# Refining a nanobody against ribosome-binding factor A

The target is ribosome-binding factor A from a candidate division WOR-3 bacterium: MKNRVKRVGELLKETIAEIILKEFDNPHLGLVTITAVEMTRDLKQATIFFTCYGNENKELTAKKILNNSKGYIKERLKNKIILKYMPELKFEIDETLKKQQRIDKLLKKLKADEGNNTGE

The starting binder is a nanobody of 118 residues: QVQLVESGGGLVQAGGSLRLSCVVSGSFDAILRMGWYRQAPGKQRELVAAIGYLGSTNYVDSVKGRFTISKDNAKKTVYLQMNSLKPEDTADYFCNLEVINDYTDDVWGQGTQVTVSS

The predicted pose of the binder on its target:
């Protein structure tokens, strides 16, 4: 028994990535990568996590564009996959890498401070 | 439960055409792939054509250029247009789905007979 919520999430991830890459015609979107989809257990709501190449302003612009384009994305989904429910979509910036990079930077700083005491 | 209703089989002369339909109903979360398989007497079931959720198609070499798979997502229906039929195409044709649900990944129809006379 595999987690069907996760499996439908992966289906949406792959399909939405395809739509954005090949069928989305907004020059301000930039280079977007869909990183994860988290769904409610009833499959009626989906949070789509993404990263965007560039600075934080480009990410915020991409988030606004994607959330304003939910209707178009839903129509493209209907043409590609057959779902029991078409979920409500919400696009969120994936902060996981940034959080991991902050932790790594802090750990390197702590190690450098300890290394400075090695000559004692 | 997922249910498949196949139609469109029958007897046709060589060179003729048939269109198979498979209507999907019942309970599932998503459909990943829809396809047609066939089984001639004394032979193993073989893939004829499949269409994935991204629209890519796959055909066995012996039917390329003659058969066309298509789908209508709103009607939950997959079609197989069979042109230039040959006696070698005589078989039972089965609709197949790959689905997401709690029980099984594969669903099969009962089949529809296609007989091509020379």
């Amino acid at each position: 028994m595999k987690n069907r919520v996760k499996r439908v999430g992966e289906l949406l991830k792959e399909t939405i990535a395809e739509i954005i890459l090949k069928e989305f015609d907004n020059p301000h979107l930039g280079l977007v990568t869909i990183t994860a989809v988290e769904m409610t257990r009833d499959l009626k709501q989906a949070t789509i996590f993404f990263t965007c190449y560039g600075n934080e302003n480009k990410e915020l612009t991409a988030k606004k564009i994607l959330n304003n384009s939910k209707g178009y994305i839903k129509e493209r989904l209907k043409n590609k996959i057959i779902l029991k429910y078409m979920p409500e979509l919400k696009f969120e910036i994936d902060e996981t890498l940034k959080k991991q990079q902050r932790i790594d930077k802090l750990l390197k700083k702590l190690k450098a401070d300890e290394g400075n005491n090695t000559g004692e | 439960q997922v249910q498949l209703v196949e139609s469109g089989g029958g007897l046709v002369q060589a060179g003729g055409s048939l269109r198979l339909s498979c209507v999907v109903s019942g309970s599932f979360d998503a459909i990943l792939r829809m396809g047609w398989y066939r089984q001639a007497p004394g032979k193993q079931r073989e893939l004829v054509a499949a269409i994935g959720y991204l629209g890519s198609t796959n055909y066995v070499d012996s039917v390329k250029g003659r058969f066309t798979i298509s789908k209508d997502n709103a009607k939950k229906t997959v079609y197989l247009q069979m042109n230039s039929l040959k006696p070698e195409d005589t078989a039972d044709y089965f609709c197949n789905l790959e689905v997401i649900n709690d029980y099984t990944d594969d669903v099969w129809g009962q089949g529809t007979q296609v007989t091509v006379s020379s």

Every structure and change in binding described here is a computed prediction, not a measurement. Residues are numbered sequentially along each chain, without an antibody numbering scheme.

The site includes a helical face running from basic R4 and R7, through hydrophobic V8 and L11, to E14, T15 and E18. Beside it, another target helix ends at K78 to K80 and leads into a loop, I81 to K84. The nanobody's CDR3 covers the basic end, CDR2 covers the acidic end, and CDR1 forms backbone hydrogen bonds with the loop.

Each mutant is made from the best design so far, called the baseline, and compared with it.

## CDR2 and CDR3 along the helix

The first mutant combines F28D in CDR1, Y53I in CDR2 and I100Y in CDR3. It is expected to bind the target far less avidly than the baseline. Originally, F28 rests on target I82, Y53 touches target L11 and I81 while hydrogen bonding to E14, and I100 lies against target R4, R7 and V8. The mutant cannot be placed reliably, so its contacts are unknown and no single edit can be blamed. The edits are dropped.

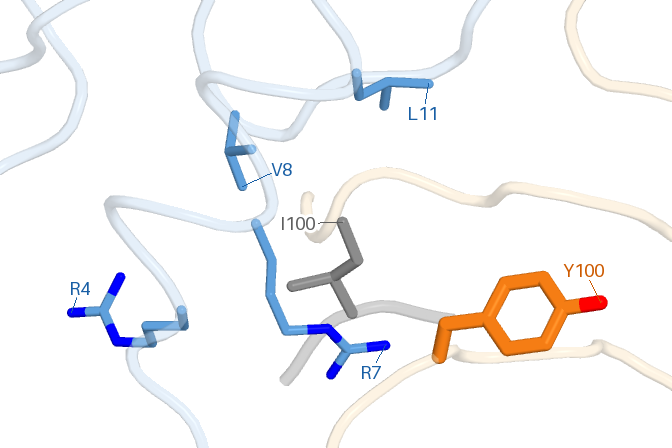
I100Y near target R4, R7, V8 and L11, overlaid on the baseline's pose, with the old side chain gray, the new one orange and target residues blue. These views use one predicted model apiece and draw its polar contacts as dashes; the discussion ignores those that don't recur across predictions.

The next mutant carries Y53L and L54R in CDR2, with I100W. Next to the baseline, it is predicted to bind far worse. Again, no dependable bound structure emerges. Leucine cannot supply the side-chain hydrogen bond to target E14, arginine puts a charge where L54 meets target T15 and E18, and tryptophan is much bulkier than I100. Any of these could matter, and none is kept.

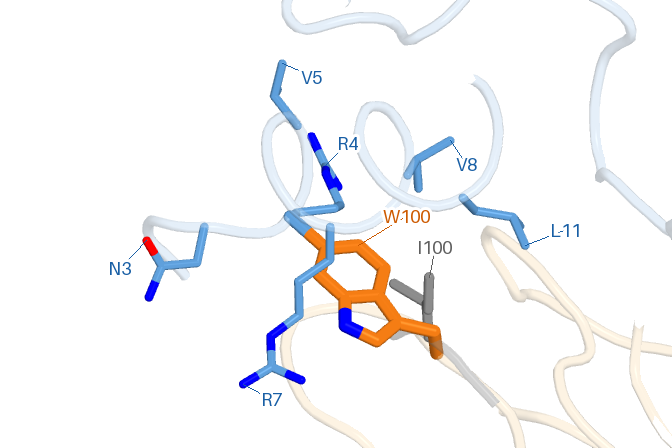
I100W beside target R4, R7, V8 and L11.

In silico, Y53D with the CDR3 edit D105H should lower affinity for the target. D53 still touches target L11, but it loses I81 and brings a negative charge close to E14, which probably repels it. H105 gives up the salt bridge to target R7, which binder T104 now contacts instead. Binder D102 also loses target R4, and binder K76 loses target I82. The baseline stands.

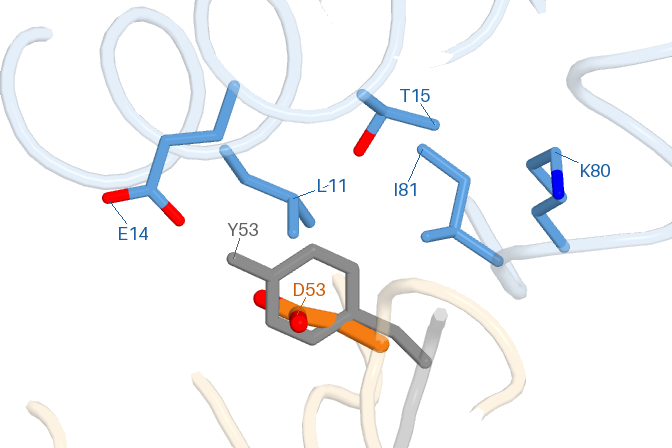
Y53D among target L11, E14 and I81.

M34V in CDR1, paired with Y53R, is predicted to make a poorer binder than the baseline. M34 only grazes target I82, and V34 makes no lasting contact. R53 keeps target L11 and forms a salt bridge with E14, but loses I81. A complementary charge may therefore be no substitute for a ring lying against both hydrophobic residues, although M34V could share the blame. Neither edit is retained.

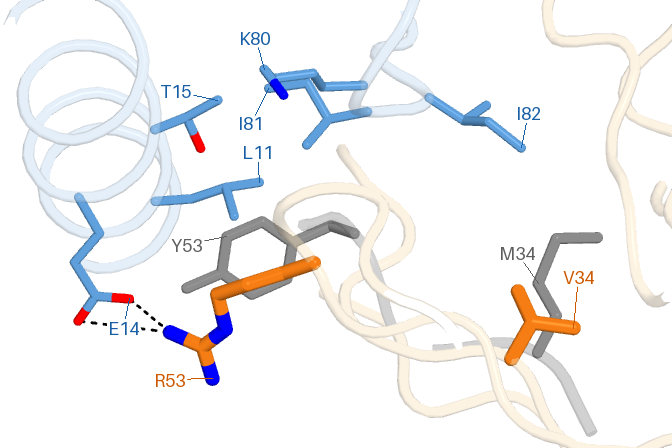
Y53R and M34V with target L11, E14, I81 and I82.

Compared with the baseline, L32M in CDR1, Y53H in CDR2 and D106E in CDR3 produce tighter predicted binding. H53 preserves the tyrosine's contacts with target L11 and I81 and its hydrogen bond to E14, as a smaller polar ring plausibly can. M32 stays on target L11, and position 106 has no stable contact before or after. Binder V99 gains a backbone hydrogen bond to target R7. The credit cannot be divided, and all three edits enter the baseline.

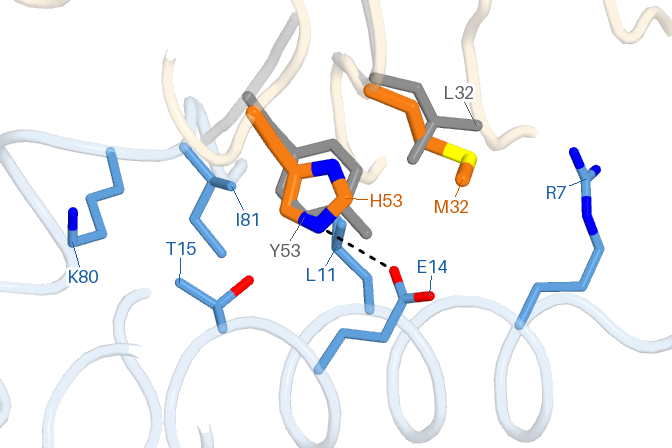
Y53H and L32M with target R7, L11, E14 and I81.

## The margins of the interface

The mutant with T57I in CDR2 and E98K in CDR3 is predicted to bind more avidly than the baseline. Neither position touches the target consistently, before or after. Elsewhere, packing is lost between binder D29 and target R4, and between binder M34 and target I82. The contacts do not explain the gain. Both edits are carried forward.

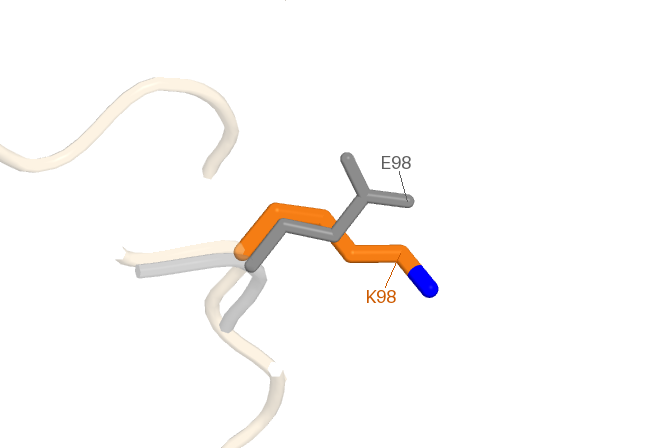
E98K, with no target residue near enough to be drawn.

## CDR1 between helix and loop

D29E and A30V change adjacent CDR1 residues. Next to the baseline, this mutant is expected to bind far worse. E29 keeps the contact with target L43 and the backbone hydrogen bond to K84, but touches R4 without the aspartate's salt bridge. A30 only brushes the target, whereas V30 presses against its V8, L11 and L83. Binder V99 also loses its bond to target R7. Larger side chains may disturb a close fit here, even as they add contact. Both edits are discarded.

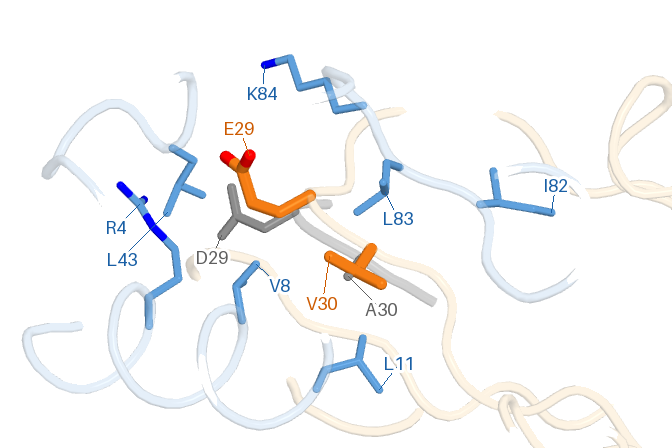
D29E and A30V with target R4, V8, L11, L43, L83 and K84.

## Around target R7 and L11

In silico, the CDR3 edits I100L and D105E should reduce affinity. L100 touches target R7, V8 and L11, just as isoleucine does, while E105 loses the salt bridges to target K2 and R7. The hydrogen bond to target R7 passes from binder V99 to T104, and binder D29 and M34 regain their packing. Either the lost charge pairs or leucine's different branching could be responsible. The baseline is unchanged.

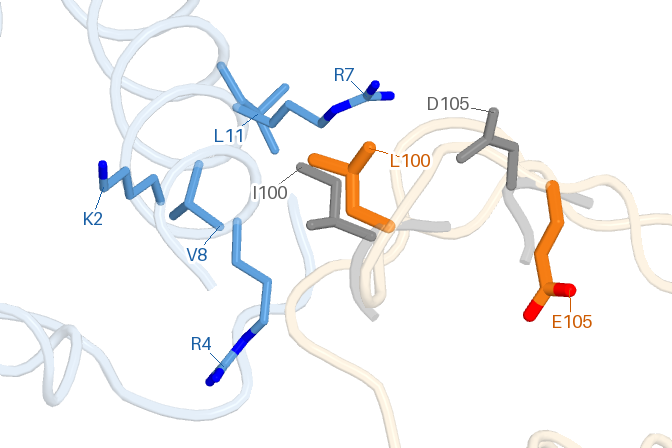
I100L and D105E with target K2, R7, V8 and L11.

M32F in CDR1, together with D105E, is expected to give a better binder than the baseline. F32 remains on target L11, where its ring may offer a broader hydrophobic surface. E105 lies against target R7 without the former salt bridges, and binder D29 again packs against target R4. Since D105E appears in both a loss and a gain, those bridges seem dispensable, and the partner edit may decide the outcome. M32F and D105E join the baseline.

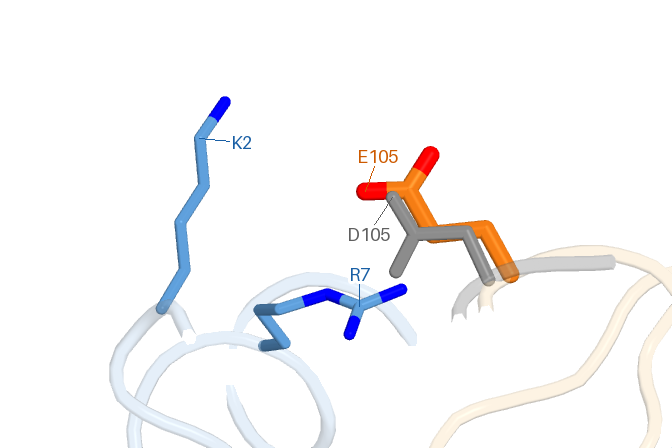
D105E beside target K2 and R7.

## CDR1 and CDR2 from the loop to the acidic patch

Set against the baseline, I31M in CDR1 with H53A in CDR2 produces much looser predicted binding. I31 normally lies on target I82 and pairs with its backbone, while H53 spans target L11, E14 and I81. The mutant's position on the target is uncertain. Alanine removes both the ring and its hydrogen bond, a plausible cost, though the flexible methionine may contribute. The edits are set aside.

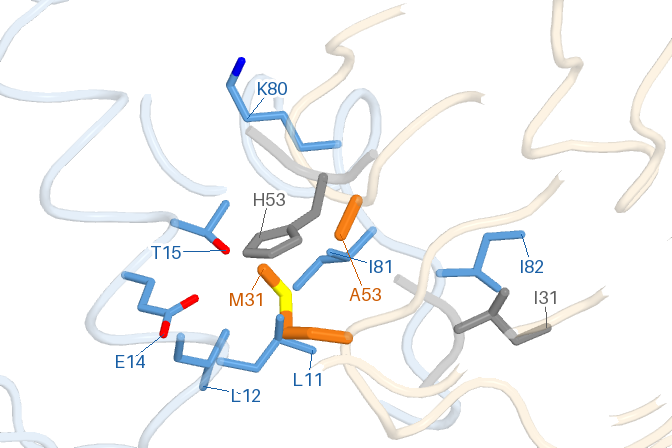
H53A and I31M overlaid on the baseline's pose, with target L11, E14, I81 and I82.

The mutant bearing D29E, I31E and L54R is predicted to bind far less avidly than the baseline. It alters the aspartate paired with target R4, puts a charge where I31 meets hydrophobic target I82, and replaces the leucine on target E18. Arginine might in principle pair with that glutamate, but there is no trustworthy structure to show it. D29E and L54R each recur here in a large loss, though never alone. Nothing is carried forward.

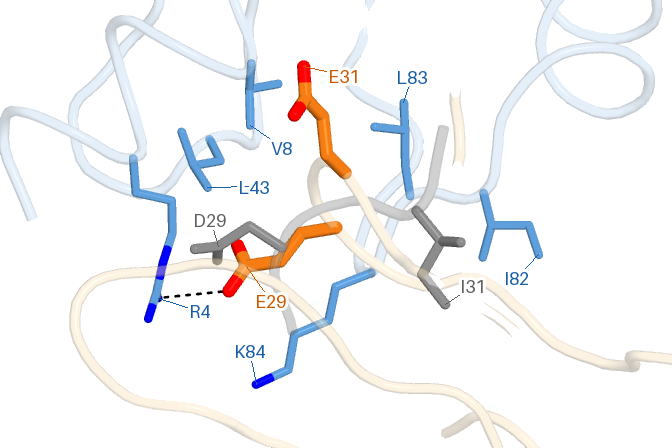
D29E and I31E with target R4, L43, I82 and K84.

Next to the baseline, the H53F and I100L mutant is modelled as binding far worse. F53 contacts target L11, E14, T15 and I81, but has no polar group to hydrogen bond with E14. L100 keeps target R7, V8 and L11 while losing R4, and binder V99 loses its bond to target R7. A ring alone seems insufficient at position 53, although I100L also features in an earlier loss. The baseline stays.

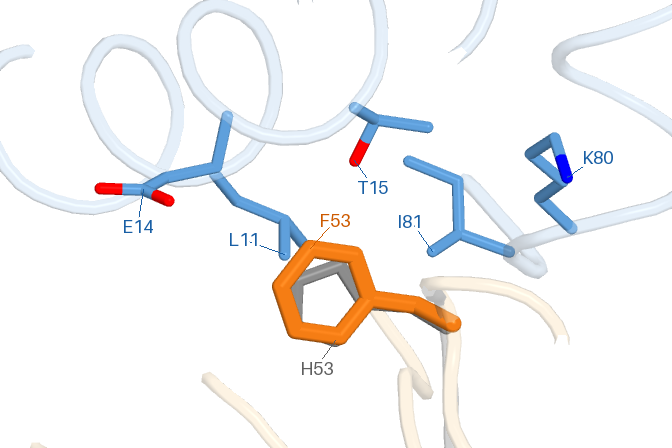
H53F among target L11, E14, T15 and I81.

In silico, A30K, L54I and V99I, one edit in each CDR, should sharply lower affinity. In the baseline, A30 sits lightly against target L11, I82 and L83, L54 rests on target E18, and V99 has its backbone bond to target R7. No convincing complex is found for the mutant. A long, charged lysine may fit poorly in alanine's hydrophobic surroundings, consistent with the loss involving A30V, but the cause is not isolated. All three are dropped.

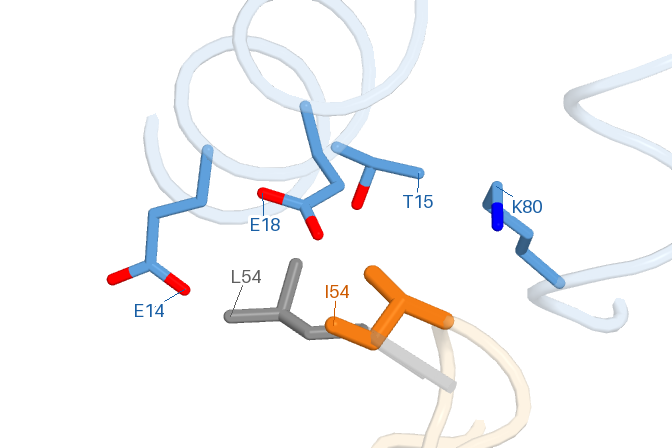
L54I overlaid on the baseline's pose, near target E14, T15 and E18.

## CDR3 and the target's N-terminal end

F32N in CDR1, with D102N and Y103H in CDR3, is expected to make a far poorer binder than the baseline. N32 still touches target L11, but offers a polar amide to a hydrophobic side chain. N102 loses the salt bridge to target R4, and position 103 trades a faint contact with target M1 for one with R7. Binder I100 loses target R4 and V8, while binder T104 replaces V99 in bonding to target R7. The edits are not kept.

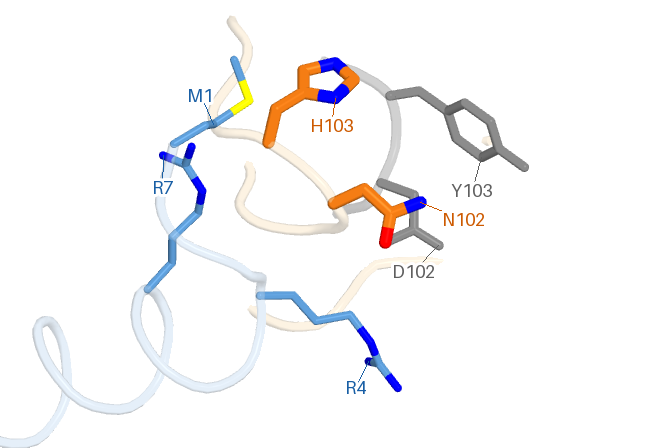
D102N and Y103H with target M1, R4 and R7.

Compared with the baseline, the CDR3 pair I100M and N101F produces much looser computed binding. M100 retains target R7, V8 and L11 but loses R4. N101 skims target M1, R4 and R7, whereas F101 skims only R4. Binder H53 gains contact with target T15, but the bond from binder V99 to target R7 disappears again. Isoleucine's branched shape may help seat CDR3, though the added ring could also disturb it. The baseline holds.

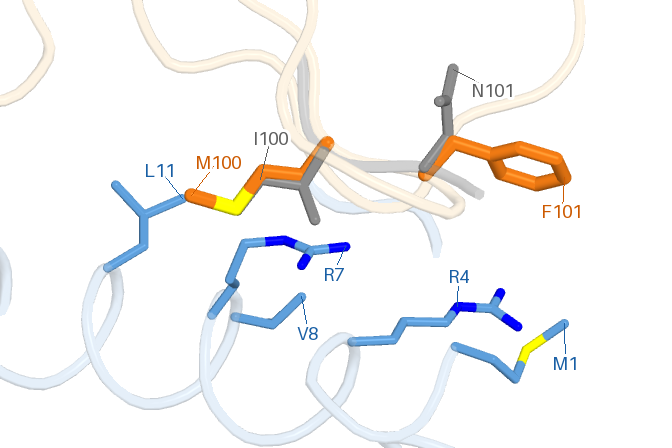
I100M and N101F with target M1, R4, R7, V8 and L11.

The mutant with D102N and T104S, both in CDR3, is expected to bind about as well as the baseline. N102 gives up the salt bridge to target R4, and S104, like threonine, hardly reaches target M1. That bridge appears to contribute little. With no gain, the edits are not adopted.

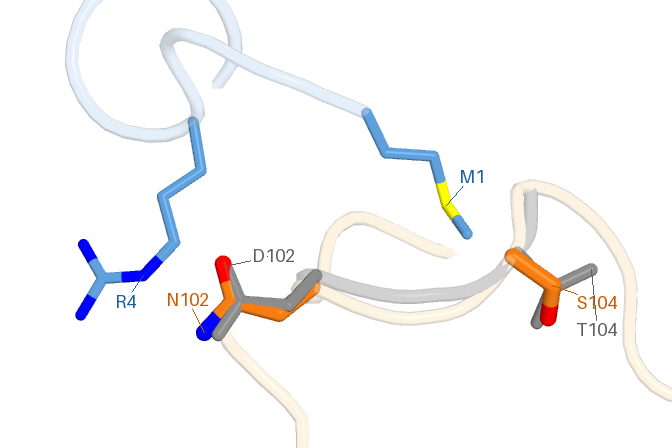
D102N and T104S beside target M1 and R4.

Next to the baseline, the D102N and Y103N mutant is predicted to bind about equally well. The salt bridge from position 102 to target R4 goes again, N103 loses the tyrosine's faint contact with target M1, and binder D29 stops packing against target R4. This tolerance points to F32N as the likelier cause of the large loss seen alongside D102N and Y103H, although histidine at 103 is not tested separately. The baseline remains.

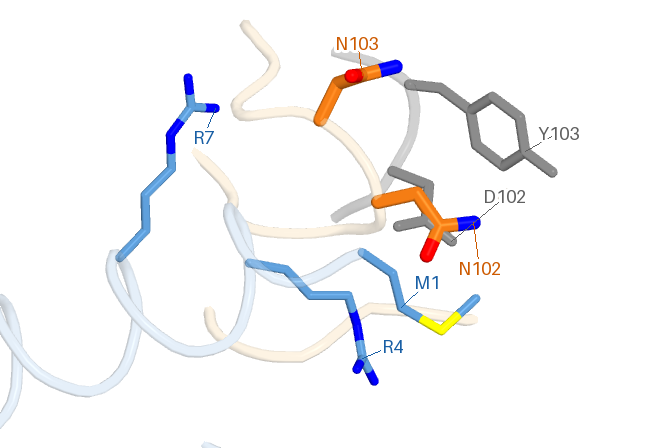
D102N and Y103N with target M1, R4 and R7.

## The interface as a whole

The best design carries L32F, Y53H, T57I, E98K, D105E and D106E, and is predicted to bind far better than the start, with a confidently modelled interface.

Its sequence is: QVQLVESGGGLVQAGGSLRLSCVVSGSFDAIFRMGWYRQAPGKQRELVAAIGHLGSINYVDSVKGRFTISKDNAKKTVYLQMNSLKPEDTADYFCNLKVINDYTEEVWGQGTQVTVSS

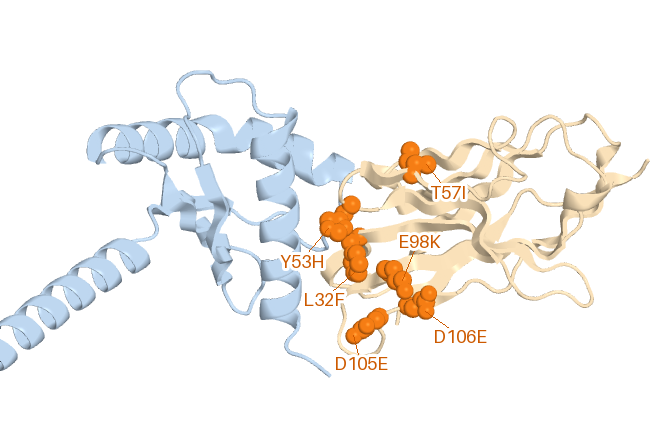
The final complex, with the target pale blue, the binder pale orange and side chains that differ from the start as orange spheres.

The predictions favor a binder that covers target L11 and I82 with hydrophobic side chains while satisfying nearby polar groups. Because the edits come in combinations, each preference is an inference. Binder position 53 seems to need a ring that can hydrogen bond to target E14, as histidine and tyrosine do. Position 32 suits a large hydrophobic residue, and position 100 suits isoleucine.

The favored design also keeps F28 and I31 on target I82, D29 paired with target R4, a small A30 and leucine at 54. Hydrogen bonds involving backbone atoms link CDR1 to the target loop, framework K71 and N73 to target K78 through K80, and binder V99 to target R7. Binder positions 102 to 105 look more forgiving.

The predictions argue against charged or purely hydrophobic residues at binder position 53, a small polar residue at 32, longer side chains at 29 and 30, and replacing I100. Preserving the fit at these central positions appears to matter more than keeping salt bridges at the edge of CDR3.